The target was the acyl carrier protein from Gemmiger.

Target sequence: MQYNDLLEILAEQFDCEPDDLTEDTDLTEDLGADELDATELAWNVGEGIGREVPQEDMAACRTVGDVWRYICENTWHTAQGSF

Starting minibinder: SNEEAEREIEELRRRVAGAGGGEGARLRLELAAAIGRHAIRIIIQIARKQPPSEAVKRRALSLAQEVVELFPREDIPAMLRLLDELKREEAALN

A model of the two together, with the target as the first chain:
Amino acid sequence: MQYNDLLEILAEQFDCEPDDLTEDTDLTEDLGADELDATELAWNVGEGIGREVPQEDMAACRTVGDVWRYICENTWHTAQGSF
Amino acid sequence: SNEEAEREIEELRRRVAGAGGGEGARLRLELAAAIGRHAIRIIIQIARKQPPSEAVKRRALSLAQEVVELFPREDIPAMLRLLDELKREEAALN
């Protein structure tokens, strides 16, 4: 899963443009995310990385950058191989 | 859209019915993922069509957890039954 794939997920879910998102974009304050949005995001991210993502893990992410770091850590655990 | 999701699920169901072996296993996983994604979206649509309340939110989260728990088991019949119930509920709110 690539960073641009995350931007597309967020853009579709929050009805915005990928170009409007940065790593510092706040999911709650800037995008209006609530617990339901965290649930949908967890599903979409989990589908993208091939493993279950608990809702609480997404709910603990504050920014787009936090979600990306989560993805990187969990993609590493799936042994996608290269550095 | 809901229509696109329905078409995706129907196509995957047909392909699963016609496939076996490794291809069938792969298609079943794709089908389960598509059903889960659509179910989650409908759960949220139902919640958002009601006056906001903690009860509405708690129910939506509980239903979403059911989808999450069914997915790793790839229990397609159970997931389809839940999806059908959600679709009927969503339609009733229109």

All structures and effects on binding described here were computed, and none was tested by experiment.

## Design 1: Ala47 to Pro, Arg58 to Ile

The binder substitutions Ala47 to Pro and Arg58 to Ile were evaluated together, and predicted binding was far looser than for the starting baseline. Ala47, in helix 2, had grazed target Leu36, while Arg58, in helix 3, had no consistent partner. The variant could not be placed reliably on the target. Proline may have disrupted its helix, but neither substitution was tested alone.

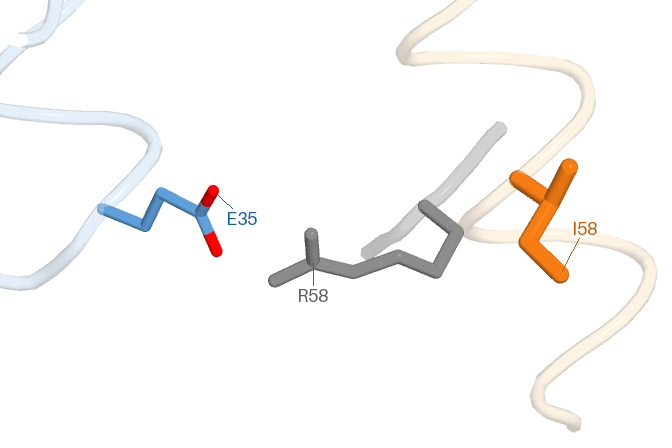
Arg58 to Ile near target Glu35, with the old side chain gray, the new one orange and the target blue. Dashes in these pictures mark polar contacts in a single prediction; some don't hold up in repeat predictions, and the text doesn't count them.

## Design 2: Ala33 to Gln

What Ala33 to Gln did was boost predicted binding. Both side chains rested against target Glu47 from helix 2, but a longer, polar amide plausibly suited that acidic neighbor better than a methyl group. This design became the baseline.

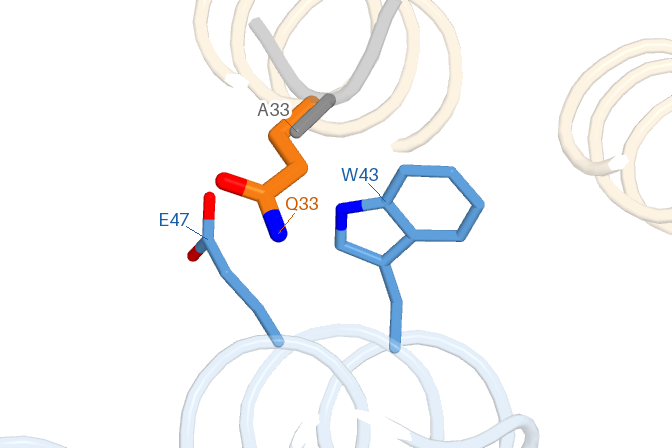
Ala33 to Gln beside target Trp43 and Glu47.

## Design 3: Leu61 to Ala

According to the model, Leu61 to Ala likely diminished binding greatly. Leu61, in helix 3, had packed against target Leu36, and without it no dependable binding arrangement emerged. Alanine was probably too short to preserve that hydrophobic contact.

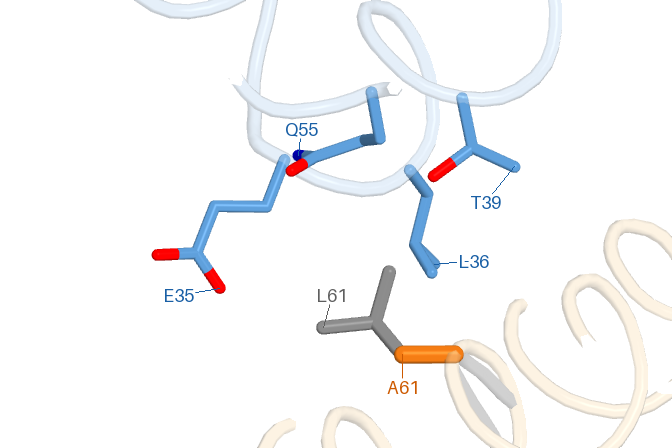
Leu61 to Ala, overlaid on the baseline pose, with target Glu35, Leu36, Thr39 and Gln55.

## Design 4: Gln33 to Tyr, Arg41 to His

Gln33 to Tyr with Arg41 to His left a much weaker predicted binder. Tyr33 lay against target Trp43, Gly46 and Glu47 and made a backbone hydrogen bond with Trp43. Further along helix 2, His41 offered a hydrogen bond to target Glu40 where arginine had formed salt bridges with Glu12 and Glu40. Binder Lys57 also stopped packing against target Glu35. Either substitution could have been responsible.

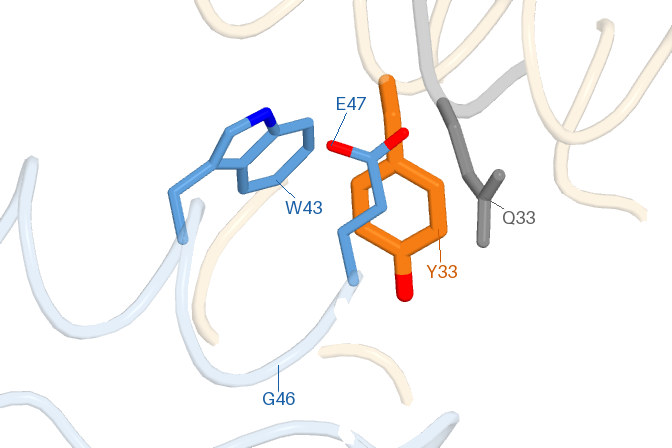
Gln33 to Tyr with target Trp43, Gly46 and Glu47.

## Design 5: Gln33 to Tyr

Carrying Gln33 to Tyr alone, the binder was expected to attach far less firmly. Tyrosine made the same new contacts, but the binder shifted, bringing its Met79 onto target Trp43. Binder Arg37 lost its packing against target Trp43, Arg41 its salt bridge to target Glu12, and Lys57 its packing against target Glu35. The bulky ring seemed to gain local contacts at the expense of the wider interface.

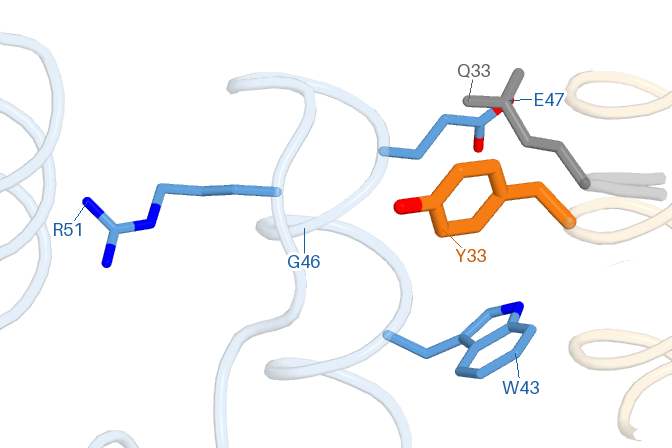
Gln33 to Tyr with target Trp43, Gly46, Glu47 and Arg51.

## Design 6: Gln33 to Gly, Phe71 to Tyr

Next evaluated were Gln33 to Gly and Phe71 to Tyr, which together gave looser predicted binding than the baseline. Gly33 only brushed target Trp43 and Glu47, while the ring at position 71, in helix 3, stayed against Trp43. Lost packing and glycine's flexibility were plausible causes, though the added hydroxyl could not be ruled out.

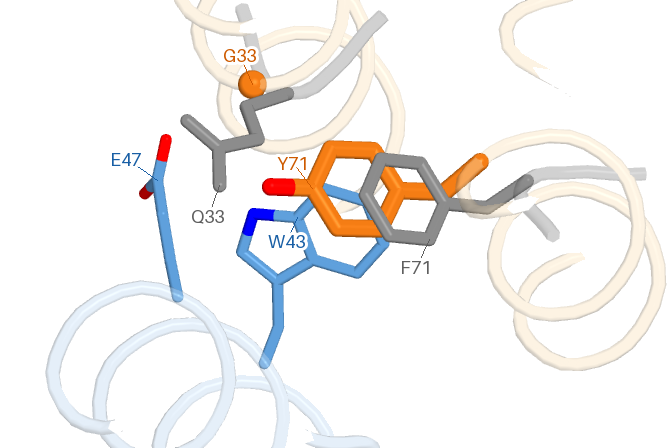
Phe71 to Tyr and Gln33 to Gly around target Trp43 and Glu47.

## Design 7: Arg59 to His

The computed effect of Arg59 to His was to reduce binding. Neither residue at this helix 3 position held a lasting contact with the target, so the contacts did not explain the loss.

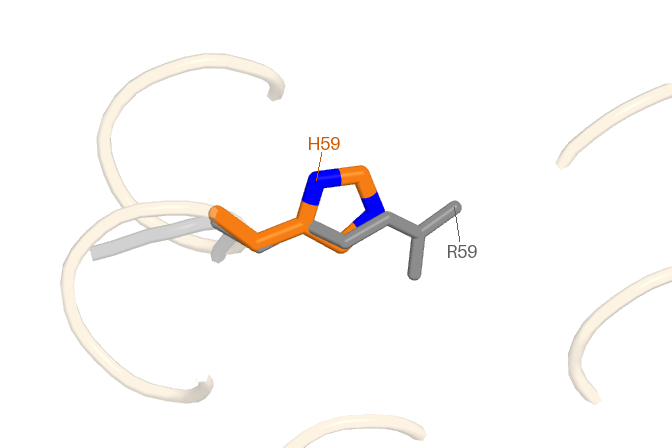
Arg59 to His, with no target residue close enough to draw.

## Design 8: Gln33 to Asn

By the model's account, Gln33 to Asn likely had little effect on binding. The shorter amide still reached target Glu47, suggesting some latitude in side-chain length. The baseline kept Gln33.

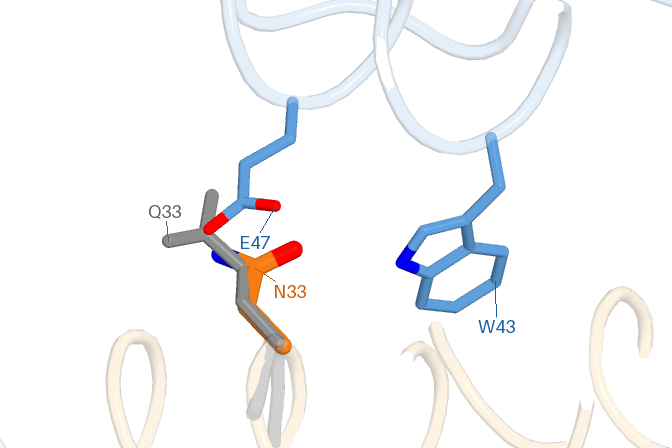
Gln33 to Asn beside target Trp43 and Glu47.

## Design 9: Ala32 to Tyr

Ala32 to Tyr left the binder weaker in the prediction. Both residues merely skimmed target Trp43 from helix 2. The ring added bulk without gaining packing, though the contacts showed no clear cause for the decline.

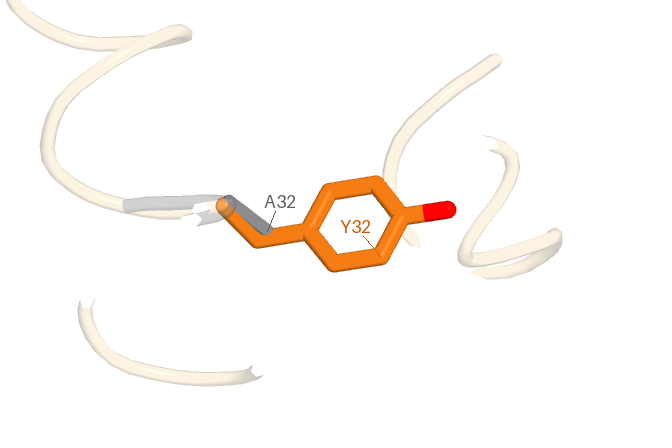
Ala32 to Tyr, with no target residue near enough to show.

## Design 10: Arg37 to Gln

With Arg37 to Gln, the binder was predicted to hold on less firmly. Arg37, in helix 2, had both lain against target Trp43 and formed a salt bridge with Glu47. Neutral glutamine kept only the packing, which suggested that the charge mattered.

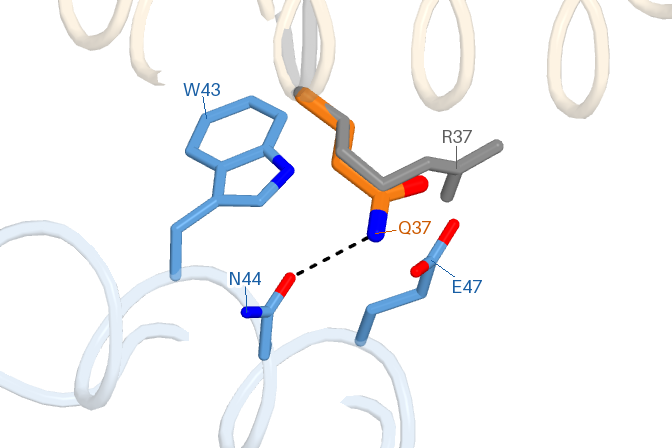
Arg37 to Gln with target Trp43, Asn44 and Glu47.

## Design 11: Ile40 to Phe

The substitution under evaluation was Ile40 to Phe, and the result was far looser modeled binding. Ile40, in helix 2, had nestled against target Glu40 and Trp43. With phenylalanine the binder's placement became uncertain, probably because the rigid ring did not fit the same space.

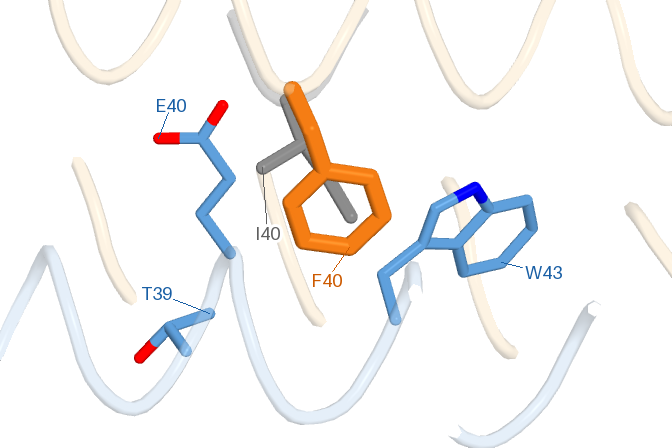
Ile40 to Phe with target Thr39, Glu40 and Trp43.

## Design 12: Ala32 to Gly, Pro77 to Asp

What Ala32 to Gly and Pro77 to Asp did together was improve predicted binding. Position 32 still just grazed target Trp43, and position 77, in helix 4, had no regular target partner before or after. Replacing proline may have helped that helix, but the contacts neither explained the gain nor assigned it to one substitution. Both entered the baseline alongside Gln33.

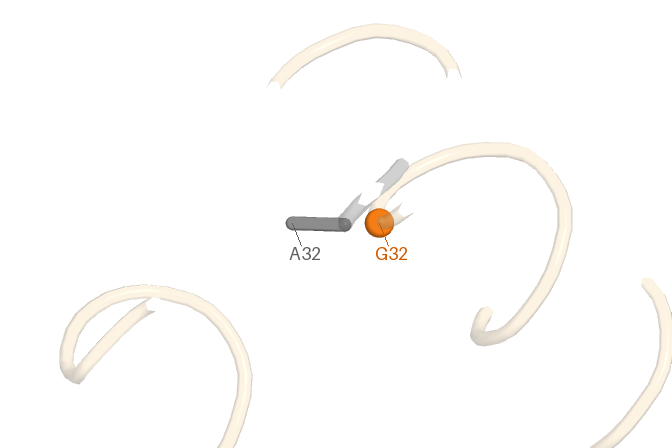
Ala32 to Gly, with no target residue within drawing distance.

## Design 13: Gly36 to Gln

The model indicated that Gly36 to Gln likely diminished binding sharply. Gly36, in helix 2, had made only glancing contact with target Trp43, yet its replacement left no convincing complex. Glycine's lack of a side chain may have been what let the helix approach the ring.

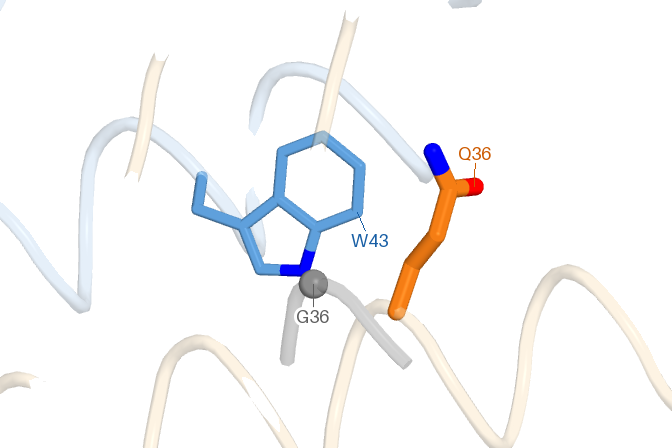
Gly36 to Gln next to target Trp43.

## Design 14: Arg41 to Lys

Arg41 to Lys left an about equally good predicted binder. Lysine kept the salt bridge with target Glu40 and lost the one with Glu12, implying that the latter was dispensable. Arg41 stayed in the baseline.

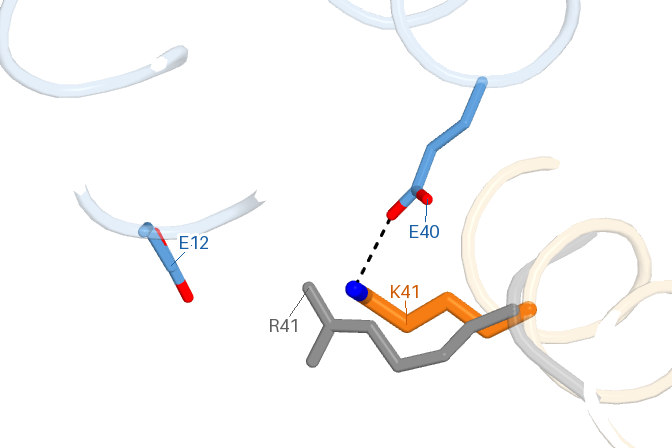
Arg41 to Lys with target Glu12 and Glu40.

## Design 15: Ala64 to Leu

Carrying Ala64 to Leu, the binder was expected to attach much less firmly. Ala64, in helix 3, had lightly touched target Thr39, and the leucine variant found no well-defined position on the target. As at Gly36, a light contact apparently did not mean there was room to fill.

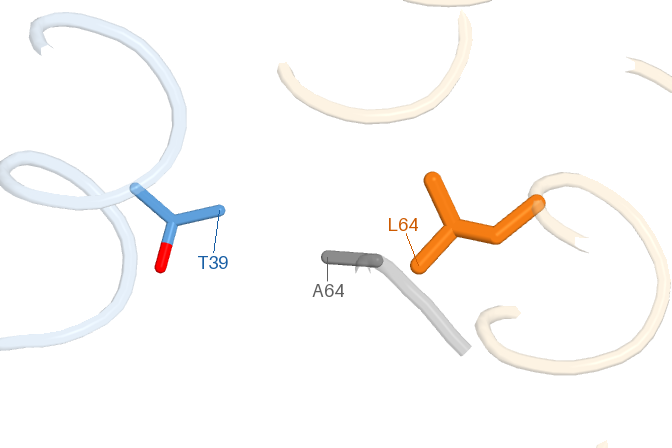
Ala64 to Leu, overlaid on the baseline pose, beside target Thr39.

## Design 16: Gln33 to Glu, Arg41 to Glu

Gln33 to Glu and Arg41 to Glu were evaluated as a pair, and computed binding was far looser than the baseline's. Glu33 still lay against target Glu47, while Glu41 gave up arginine's salt bridges and put a negative charge near target Glu40. Repulsion from this acidic surface was the likely cause, although each substitution's share was unknown.

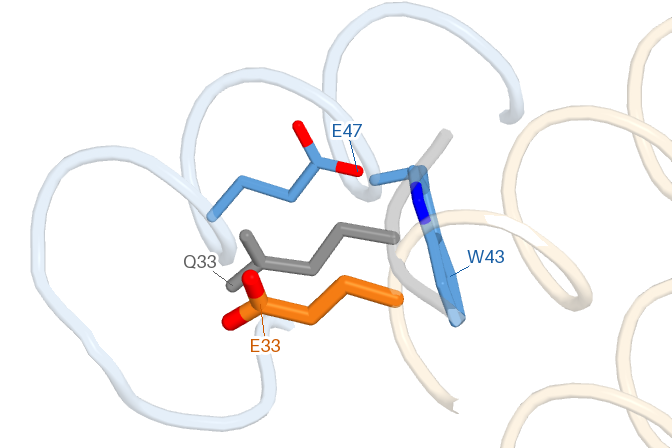
Gln33 to Glu beside target Trp43 and Glu47.

## Design 17: Pro72 to Arg

In essence, Pro72 to Arg boosted predicted binding. Proline, in helix 3, had made no persistent target contact, whereas arginine formed a salt bridge with target Glu52. Its long, positive side chain probably helped by pairing with an acid that binder Val68 only packed against. Arg72 joined the baseline.

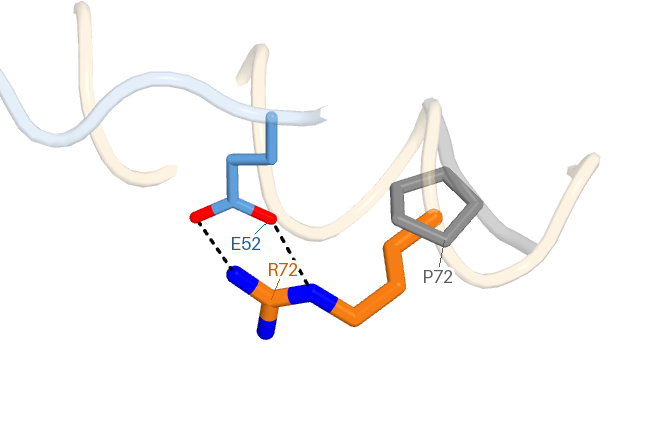
Pro72 to Arg with target Glu52.

## Design 18: Gly32 to Trp

From the modeling, Gly32 to Trp likely diminished binding. Despite its size, tryptophan only brushed target Trp43, as glycine had. Together with the earlier tyrosine result, this suggested that position 32 disfavored large rings, for reasons the contacts did not reveal.

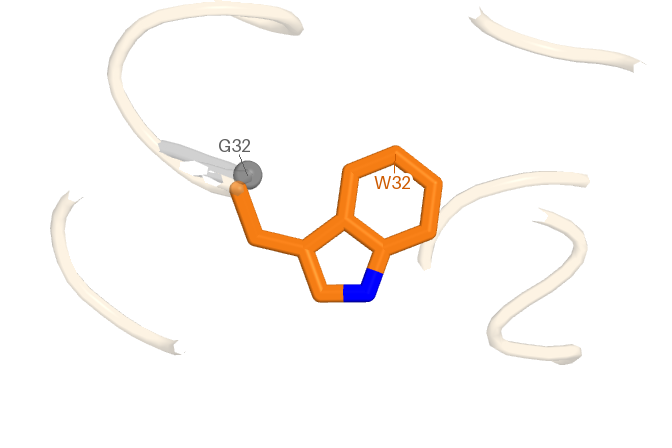
Gly32 to Trp, with no target residue close enough to appear.

## Design 19: Gln33 to Arg

Gln33 to Arg left the binder about as strong in the prediction. In the baseline, Gln33 by now made a backbone hydrogen bond with target Trp43 as well as resting against Glu47. Arginine kept both contacts but added no salt bridge, which may be why its charge brought no benefit. Gln33 was retained.

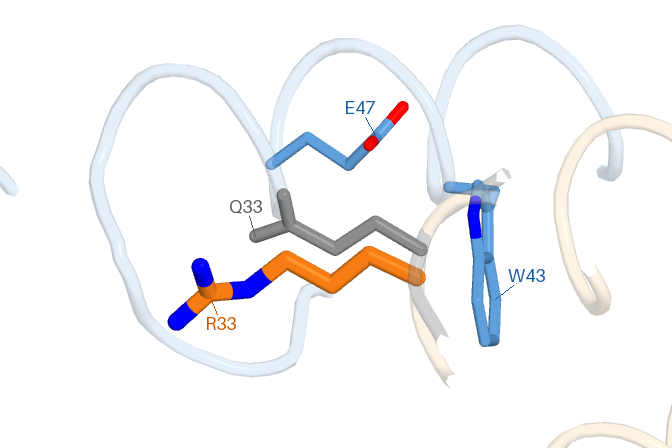
Gln33 to Arg beside target Trp43 and Glu47.

## What the predictions favored

The best design carried Ala32 to Gly, Ala33 to Gln, Pro72 to Arg and Pro77 to Asp. It was predicted to bind far better than the starting minibinder, and its interface was modeled with confidence.

Final sequence: SNEEAEREIEELRRRVAGAGGGEGARLRLELGQAIGRHAIRIIIQIARKQPPSEAVKRRALSLAQEVVELFRREDIDAMLRLLDELKREEAALN

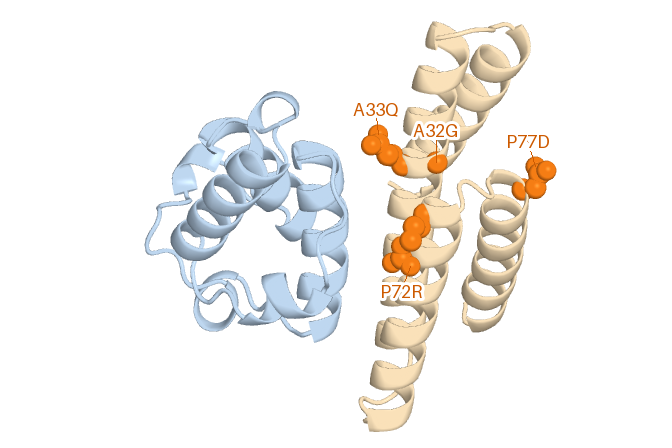
The final complex, with the target pale blue, the binder pale orange and the side chains that differ from the start as orange spheres.

The predictions favored a closely fitted hydrophobic center on binder helices 2 and 3. Ile40, Val67, Val68 and Phe71 met target Trp43, while binder Ile44, Ala60 and Leu61 covered target Leu36. Size appeared to matter in both directions: position 61 needed more than alanine, whereas Gly36, Ile40 and Ala64 did not tolerate the larger residues tried.

Around that center, they favored positive side chains facing the target's acids. Binder Arg37 paired with target Glu47, Arg41 with Glu40, Arg48 with Asp34 and Asp37, Lys57 with Glu35, and Arg72 with Glu52. Lysine served about as well at position 41, and position 33 accepted glutamine, asparagine or arginine.

The predictions argued against large rings at binder positions 32, 33 and 40, against removing the charge at 37, and against histidine at 59. On the less direct evidence of paired substitutions, they also discouraged proline within helix 2 and acidic side chains facing the target's glutamates.